Side-chain recognition between a minibinder and a pectinesterase inhibitor-like protein

The starting design was an 85-residue minibinder whose two helices lay against a largely helical face of the target, pectinesterase inhibitor 12-like from Brassiceae (possibly one domain of it). All structures and binding effects described here were computed, not measured.

Target sequence: MFASEKILNKMKFFIYLVGFFVLLNGITADKVADSVIQDSCKKITSLYDFCVASIKENPESQKVKNIDDLIIVALKNAMSNMTHVKGIVDKILKDRKYKSKAIIKPLRNCIKYYSEGTDLLAKVLENAKLRNYNKVLGSITDAVDVPLHCEYGFEGKNELKSPVKKENRVLTYLTGICESIIYSTARRN

Starting design: MSEKEKKIALLYKIAFMLAQIRFGFHIINLDIKEAILEVMESDLDEEEKREILKKLFELRRENKRGMREVDKVHRKYVEELESAE

Folding the sequences together gives this model.
Amino acid sequence: MFASEKILNKMKFFIYLVGFFVLLNGITADKVADSVIQDSCKKITSLYDFCVASIKENPESQKVKNIDDLIIVALKNAMSNMTHVKGIVDKILKDRKYKSKAIIKPLRNCIKYYSEGTDLLAKVLENAKLRNYNKVLGSITDAVDVPLHCEYGFEGKNELKSPVKKENRVLTYLTGICESIIYSTARRN
Amino acid sequence: MSEKEKKIALLYKIAFMLAQIRFGFHIINLDIKEAILEVMESDLDEEEKREILKKLFELRRENKRGMREVDKVHRKYVEELESAE
Repeated sequence: MFASEKILNKMKFFIYLVGFFVLLNGITADKVADSVIQDSCKKITSLYDFCVASIKENPESQKVKNIDDLIIVALKNAMSNMTHVKGIVDKILKDRKYKSKAIIKPLRNCIKYYSEGTDLLAKVLENAKLRNYNKVLGSITDAVDVPLHCEYGFEGKNELKSPVKKENRVLTYLTGICESIIYSTARRN
Repeated sequence: MSEKEKKIALLYKIAFMLAQIRFGFHIINLDIKEAILEVMESDLDEEEKREILKKLFELRRENKRGMREVDKVHRKYVEELESAE
């Protein structure tokens, strides 16, 4: 009887100690991550609310301790979203979900742009992991152009409506967040 | 201070000034991007949008070219610093 009560009490103490330690670390990490996110997003005044919300949607944002960690999260968000939008365009072409064949060339151009953009973002991501921001300033700026060039292909006399206008706007914002933070971080060098 | 140390200090100063010029090009690029977005979302006629966007994309391309030229010069000074160290 006494031995099993001692074991039970030791297990309760251990469970409470582990629970307290996990809670304390969770609160501290959340405050640091929130501070880094808010400070970095203030550099993008016209997009502050979008910047904070989009970064916080990624669970990896909870582990952000500094600007370098934040840049990684922002790049992953842009890459994941660009890959997703490419998939939308691929499906439109594959399923022939268009009213005019005139849209095929602009849509195929968008796929080419998204492929180039994901390659650019992957290069930026690998260099950001090494904190080599000066090497990728042109690359991140070129990645911002991808959704803009895609949308420009639908401007003309024929009433071509971009099927991904909202998605390209979001991509412009996500890549713009990456661009602004990377340029601000590289400015010192 | 030795002549080598004076040269290294000058190279750092030049590299820093070039990075600041590059940041200036970045700010201009942000302004052009905002103008592109405003035109894309406007009520302008589609023909007028296309012509204005063509000019804004040309300005963005030219600004990016200038930034790349500054980057090339900046990279040369950084590489010279690395070899001097």

On the binder's first helix, F23 and H26 rested against target Y183, L37 against target T172, and M40 against target L148 and E151, while E41 paired with target R169. On the second, L53 and F57 flanked target Y152, and R60 and K64 formed salt bridges with target D145. Each candidate was made by substituting binder residues in the working design, the best so far, and was compared with it.

(1) In terms of predicted binding, L30H with L53R was a long step backward. Binder L30 had grazed target E179 and S180, and L53 had lain against target Y152 and E155. The candidate could not be placed reliably on the target, so its contacts offered no explanation, although both substitutions traded a hydrophobic side chain for a polar one.

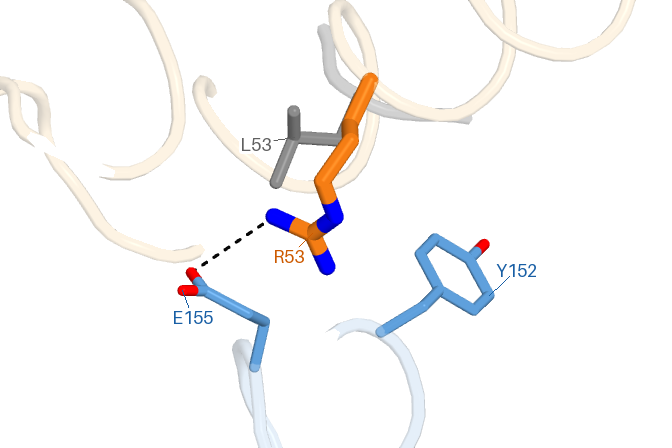
L53R near target Y152 and E155, with the old side chain gray, the new one orange and target residues blue. The close-ups each come from a single predicted structure, whose polar contacts are dashed; the discussion ignores those that don't recur across predictions.

(2) For L37I with F57L, the computed verdict was unfavorable. Residue 37 moved from target T172 to L47 and Y173, and residue 57 left target Y152 while reaching D145. The whole binder shifted: its N29 gained hydrogen bonds, but F23 lost target Y183. The altered hydrophobic shapes may have seated the helices less well.

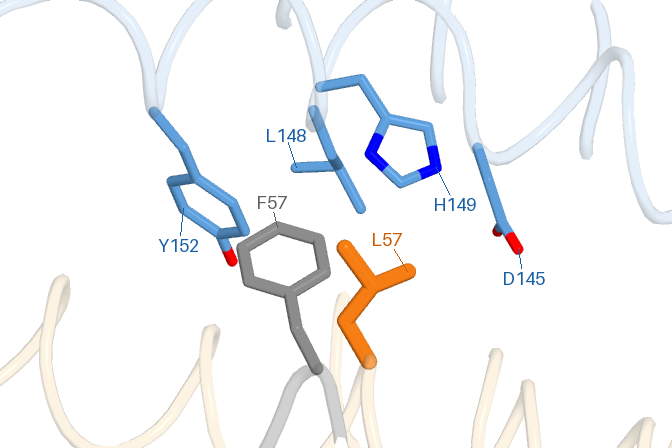
F57L with target D145, L148, H149 and Y152.

(3) Q20R with L37Y was predicted to weaken the interaction greatly. Binder R20 only brushed target R187, as the glutamine had. Y37 kept target T172, added L148 and R169, and hydrogen-bonded to T172 and the N168 backbone. These richer contacts did not explain the loss; placing one arginine near another may have contributed.

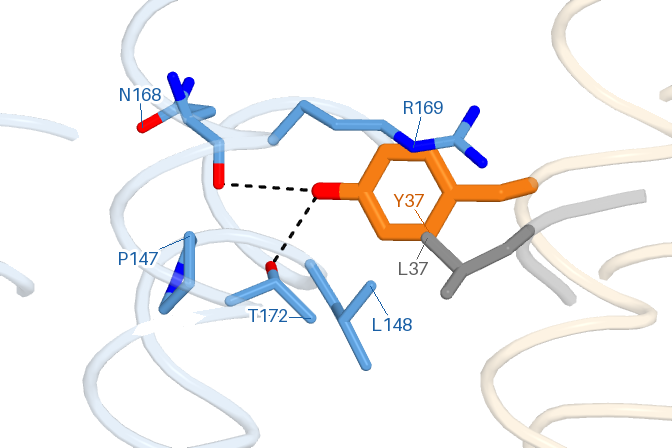
L37Y with target P147, L148, N168, R169 and T172.

(4) In modelled binding, L30F with M40Y was an improvement, and it became the working design. Binder F30 reached target I44, a hydrophobic partner that leucine had missed. Y40 kept methionine's contact with target E151 and its main-chain bond to K165, while adding contacts with Y152 and E155 and hydrogen bonds to the backbone of L148 and Y152. Tyrosine offers both a broad ring and a hydroxyl, but either substitution could have supplied the gain.

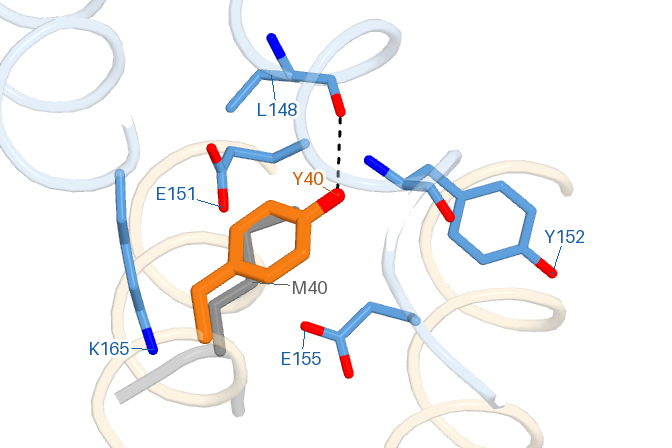
M40Y with target L148, E151, Y152, E155 and K165.

(5) The predicted verdict on F23Y with Y40M was neutral, and the working design stood. Binder Y23 met target Y183, S184 and R187 just as phenylalanine had. M40 gave up the hydrogen bonds to the target's L148 and Y152 backbone but still touched E151 and Y152. Either those bonds mattered little or Y23 offset their loss.

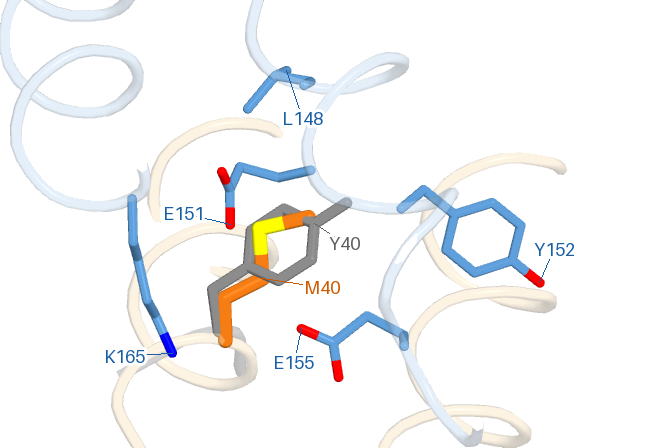
Y40M with target L148, E151, Y152, E155 and K165.

(6) Q20T with Y40L weakened the computed interaction. In the working design, binder Q20 hydrogen-bonded to target R187, whereas the shorter threonine hardly reached it. L40 lost tyrosine's hydrogen bonds to target L148 and Y152 and, unlike methionine, also lost touch with Y152 altogether. Either loss could have been responsible.

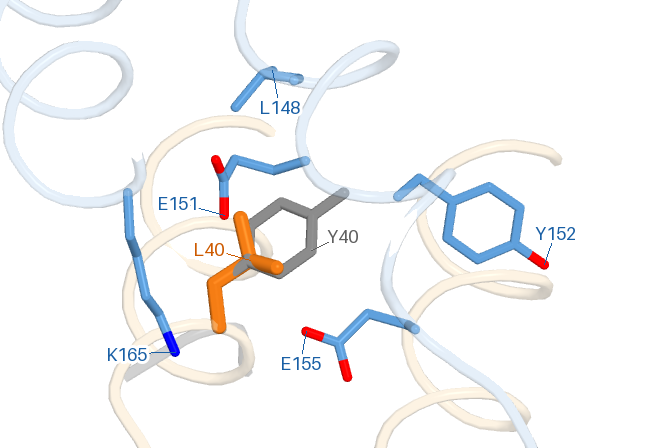
Y40L with target L148, E151, Y152, E155 and K165.

(7) For predicted binding, E46G with L81I was neither a gain nor a loss, and it was not kept. Glycine removed a binder charge lying close to the like-charged target E155, but also a contact with target G156. Residue 81 had no lasting partner in either form.

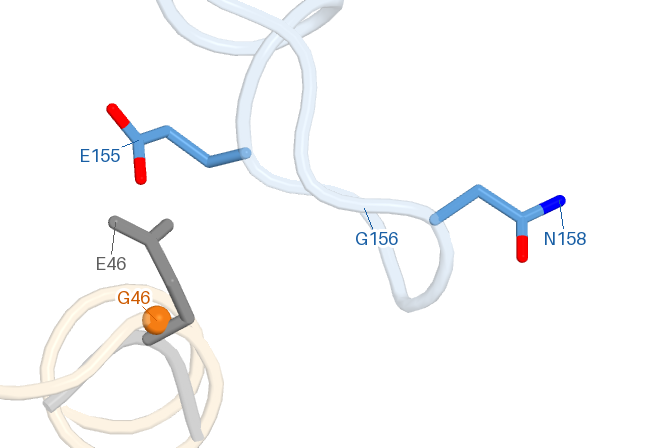
E46G with target E155, G156 and N158.

(8) The modelled verdict on Q20Y with Y40L was strongly unfavorable. L40 shed the same contacts as before, and Y20 made only glancing contact with target R187 in place of glutamine's hydrogen bonds. This candidate differed from candidate 6 only at position 20, so the bulky ring appeared to suit that site even less than threonine.

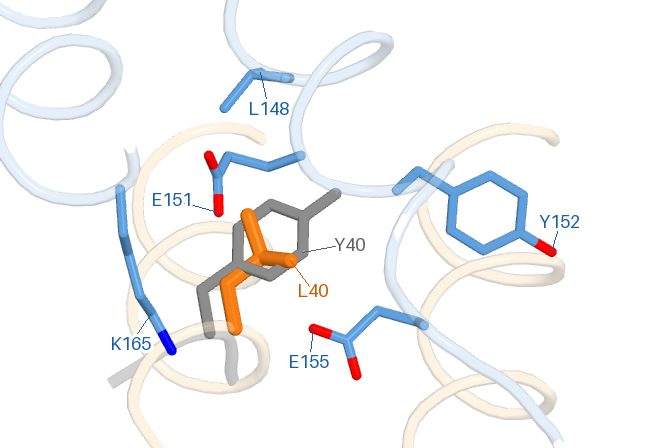
Y40L with target L148, E151, Y152, E155 and K165.

(9) E46V with L53M was expected to weaken the interaction severely. Binder V46 still touched target G156, while M53 kept target Y152 but lost E155. Binder Y40 also lost its contact with Y152 and its bonds to the L148 and Y152 backbone. Since position 46 had tolerated glycine, suspicion fell on methionine disturbing this cluster, though valine could not be excluded.

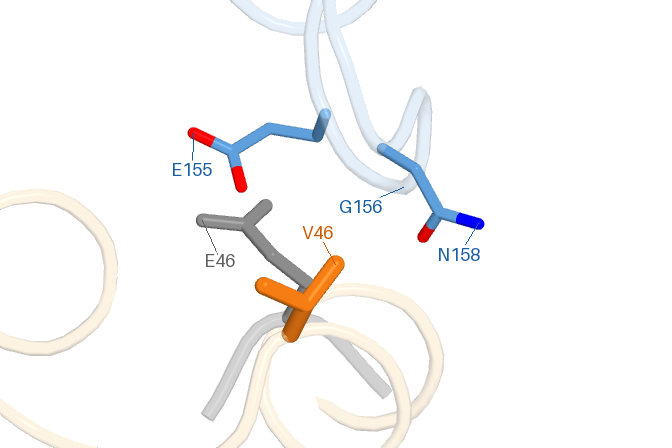
E46V with target E155, G156 and N158.

(10) In computed binding, N29H with E46D was level with the working design, which was retained. Binder H29 settled against target T141, which asparagine had only skimmed, and D46 kept target G156 while bonding to the N158 backbone. Binder R60, however, lost its bond to the T141 backbone, so gains and losses may have cancelled.

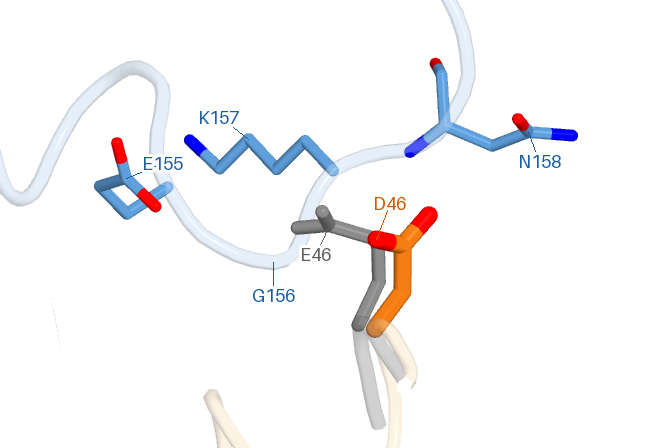
E46D with target E155, G156, K157 and N158.

(11) For F23Y with K33A, the predicted verdict was favorable, and both were carried forward. Y23 kept the same target partners, Y183, S184 and R187. Binder K33 had lain across target V144 and T172; alanine largely withdrew, while binder F30 gained V144 and H26 bonded to target E179. Removing a long, charged side chain from a partly hydrophobic patch may have let its neighbors settle, although Y23 may also have helped.

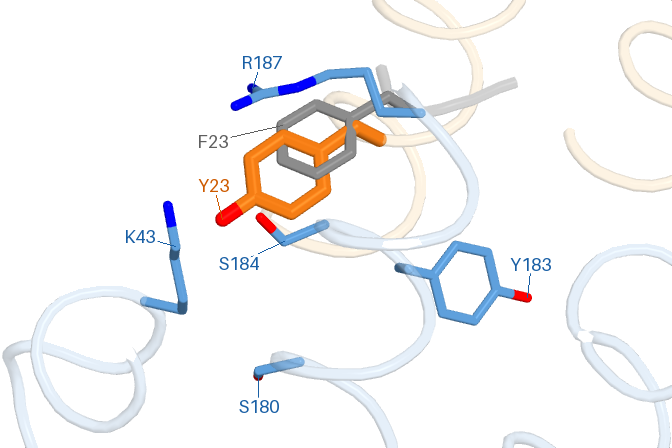
F23Y with target K43, S180, Y183, S184 and R187.

(12) A19Y with F57L left the predicted interaction about unchanged and was set aside. Binder A19 had touched target R187, and tyrosine extended this to S184 and A186, bonding to the S184 backbone. L57 kept target Y152 but lost L148 and H149. A gain at one end of the interface may have masked a loss at the other.

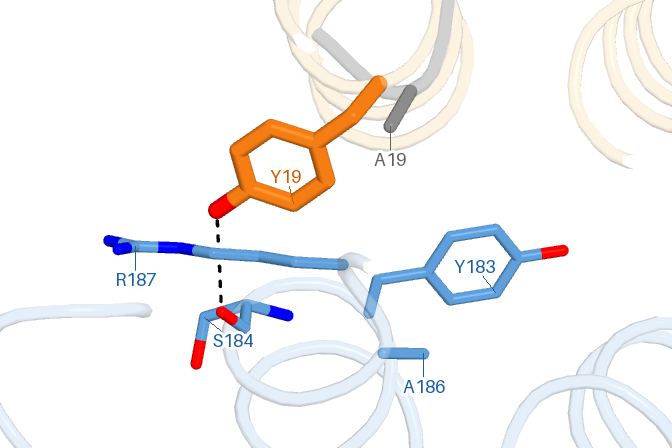
A19Y with target Y183, S184, A186 and R187.

(13) In terms of modelled binding, H26Q with E41D was a step forward and became the working design. Q26 preserved histidine's hydrogen bonds to target E179 and S180 and its contact with Y183, and D41 preserved the salt bridge to target R169. Nearby, binder F30 gained target T172 and the L37 backbone bonded to R169. With direct partners unchanged, the benefit may have come from a subtly better fit.

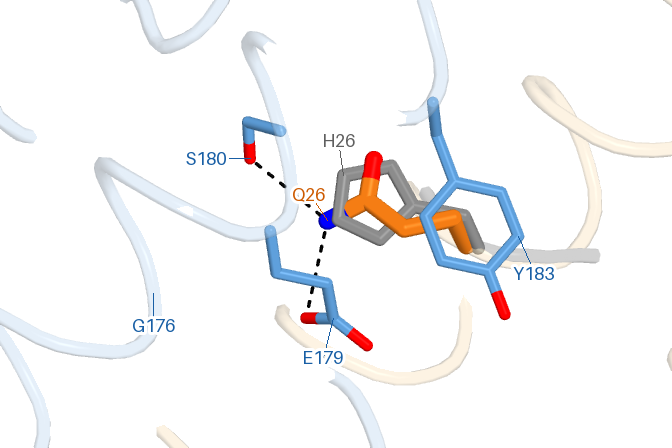
H26Q with target G176, E179, S180 and Y183.

(14) The computed verdict on F30Q with D71L was heavily unfavorable. Binder F30 had by then nestled among target I44, L47, V144, T172 and G176, and glutamine kept only I44. L71 made firmer contact with target L137 than aspartate had. Stripping the ring from a mostly nonpolar pocket was the likelier cause, consistent with the poor showing of the candidate bearing H30.

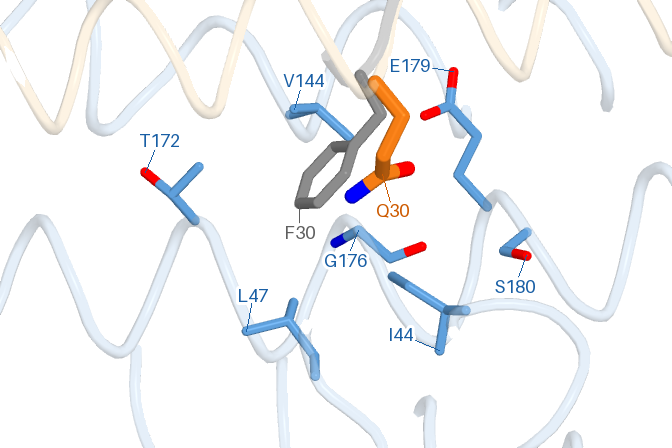
F30Q with target I44, L47, V144, T172, G176, E179 and S180.

(15) D71S with H74R had no clear effect on the predicted interaction and was not adopted. Binder residue 71 remained at the fringe of target L137, and residue 74 moved its hydrogen bond from the backbone of target R187 to that of N189. Binder L81 and E85 lost target R188 at little apparent cost, suggesting a forgiving edge.

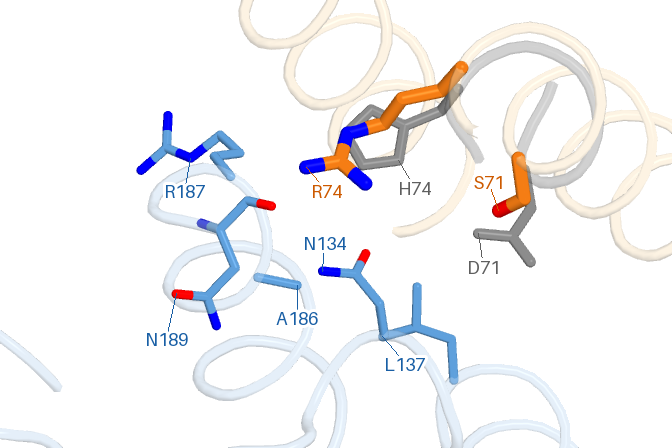
H74R and D71S with target N134, L137, A186, R187 and N189.

(16) In predicted binding, Q20N with R50K neither gained nor lost ground, so the working design remained. Binder N20 kept the hydrogen bond to target R187, suggesting that either amide could serve. K50 lost arginine's bond to the target E155 backbone and scarcely met Y152, contacts that thus seemed dispensable.

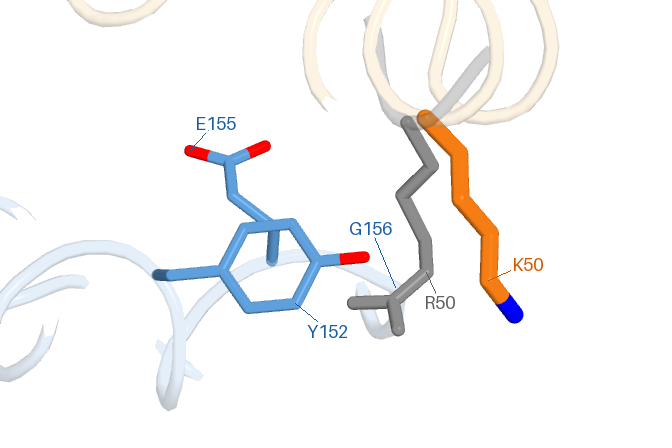
R50K with target Y152, E155 and G156.

(17) For A19N with L37I, the modelled verdict was unfavorable. N19 added a bond to the backbone of target A186, which alanine had only brushed. I37 kept target L148, R169 and T172 but lost Y173 and the main-chain bond to R169, and neighboring binder E38 lost its salt bridge to that arginine. As in candidate 2, isoleucine's branching near the backbone may have fitted poorly.

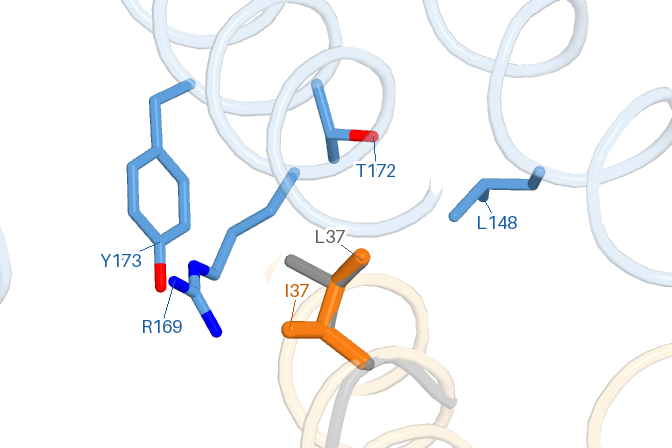
L37I with target L148, R169, T172 and Y173.

(18) Q20N with H74R left the computed interaction essentially as it was and was not kept. Binder N20 again bonded to target R187. R74 lost histidine's bond to that residue's backbone and lay only loosely near target N134 and N189, further suggesting that position 74 contributed little.

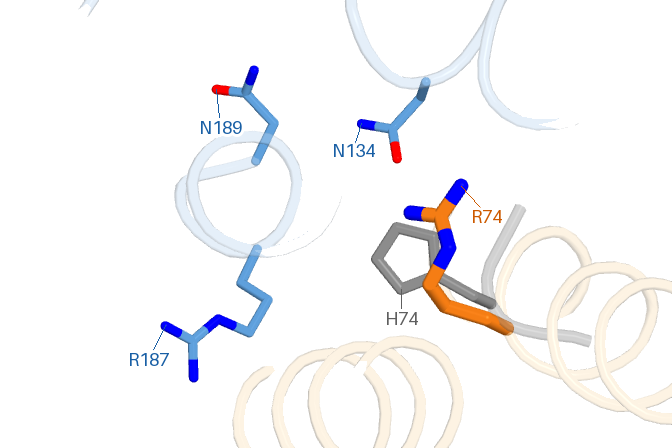
H74R with target N134, R187 and N189.

The best design overall was candidate 13, carrying F23Y, H26Q, L30F, K33A, M40Y and E41D. Its interface was modelled with confidence, and its predicted binding was far better than that of the starting design.

Final design: MSEKEKKIALLYKIAFMLAQIRYGFQIINFDIAEAILEVYDSDLDEEEKREILKKLFELRRENKRGMREVDKVHRKYVEELESAE

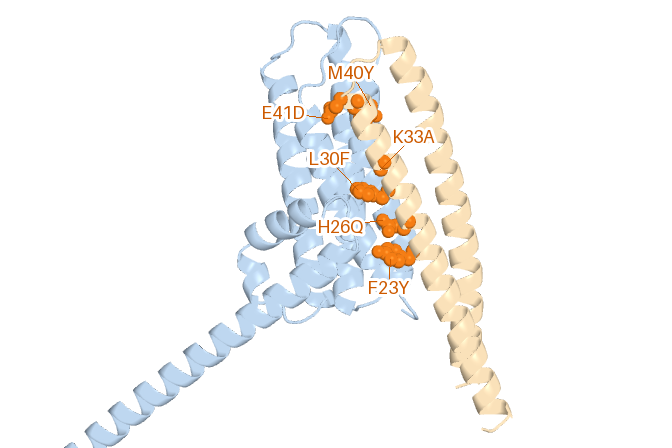
The final complex, with the target pale blue, the binder pale orange and side chains that differ from the start as orange spheres.

The predictions favored a hydrophobic center bordered by polar partners, though paired substitutions left individual contributions uncertain. On the binder's first helix, this meant phenylalanine at 30 in the pocket around target I44, L47 and V144, a small residue at 33, and leucine at 37 against target T172 and Y173. Tyrosine at 40 suited the target's L148 to E155 stretch, with methionine a possible alternative. An amide at 20 met target R187, an aromatic ring at 23 met Y183, glutamine at 26 bonded to E179 and S180, and an acid at 41 paired with R169.

On the second helix, the favored designs kept L53 and F57 around target Y152. They also kept basic residues at 60 and 64 opposite target D142 and D145, although these were never varied. Binder positions 46, 50, 71, 74 and 81 tolerated at least some change. The predictions argued against polar residues at 30, replacements for leucine at 37 or 53, leucine at 40, and arginine, threonine or tyrosine at 20.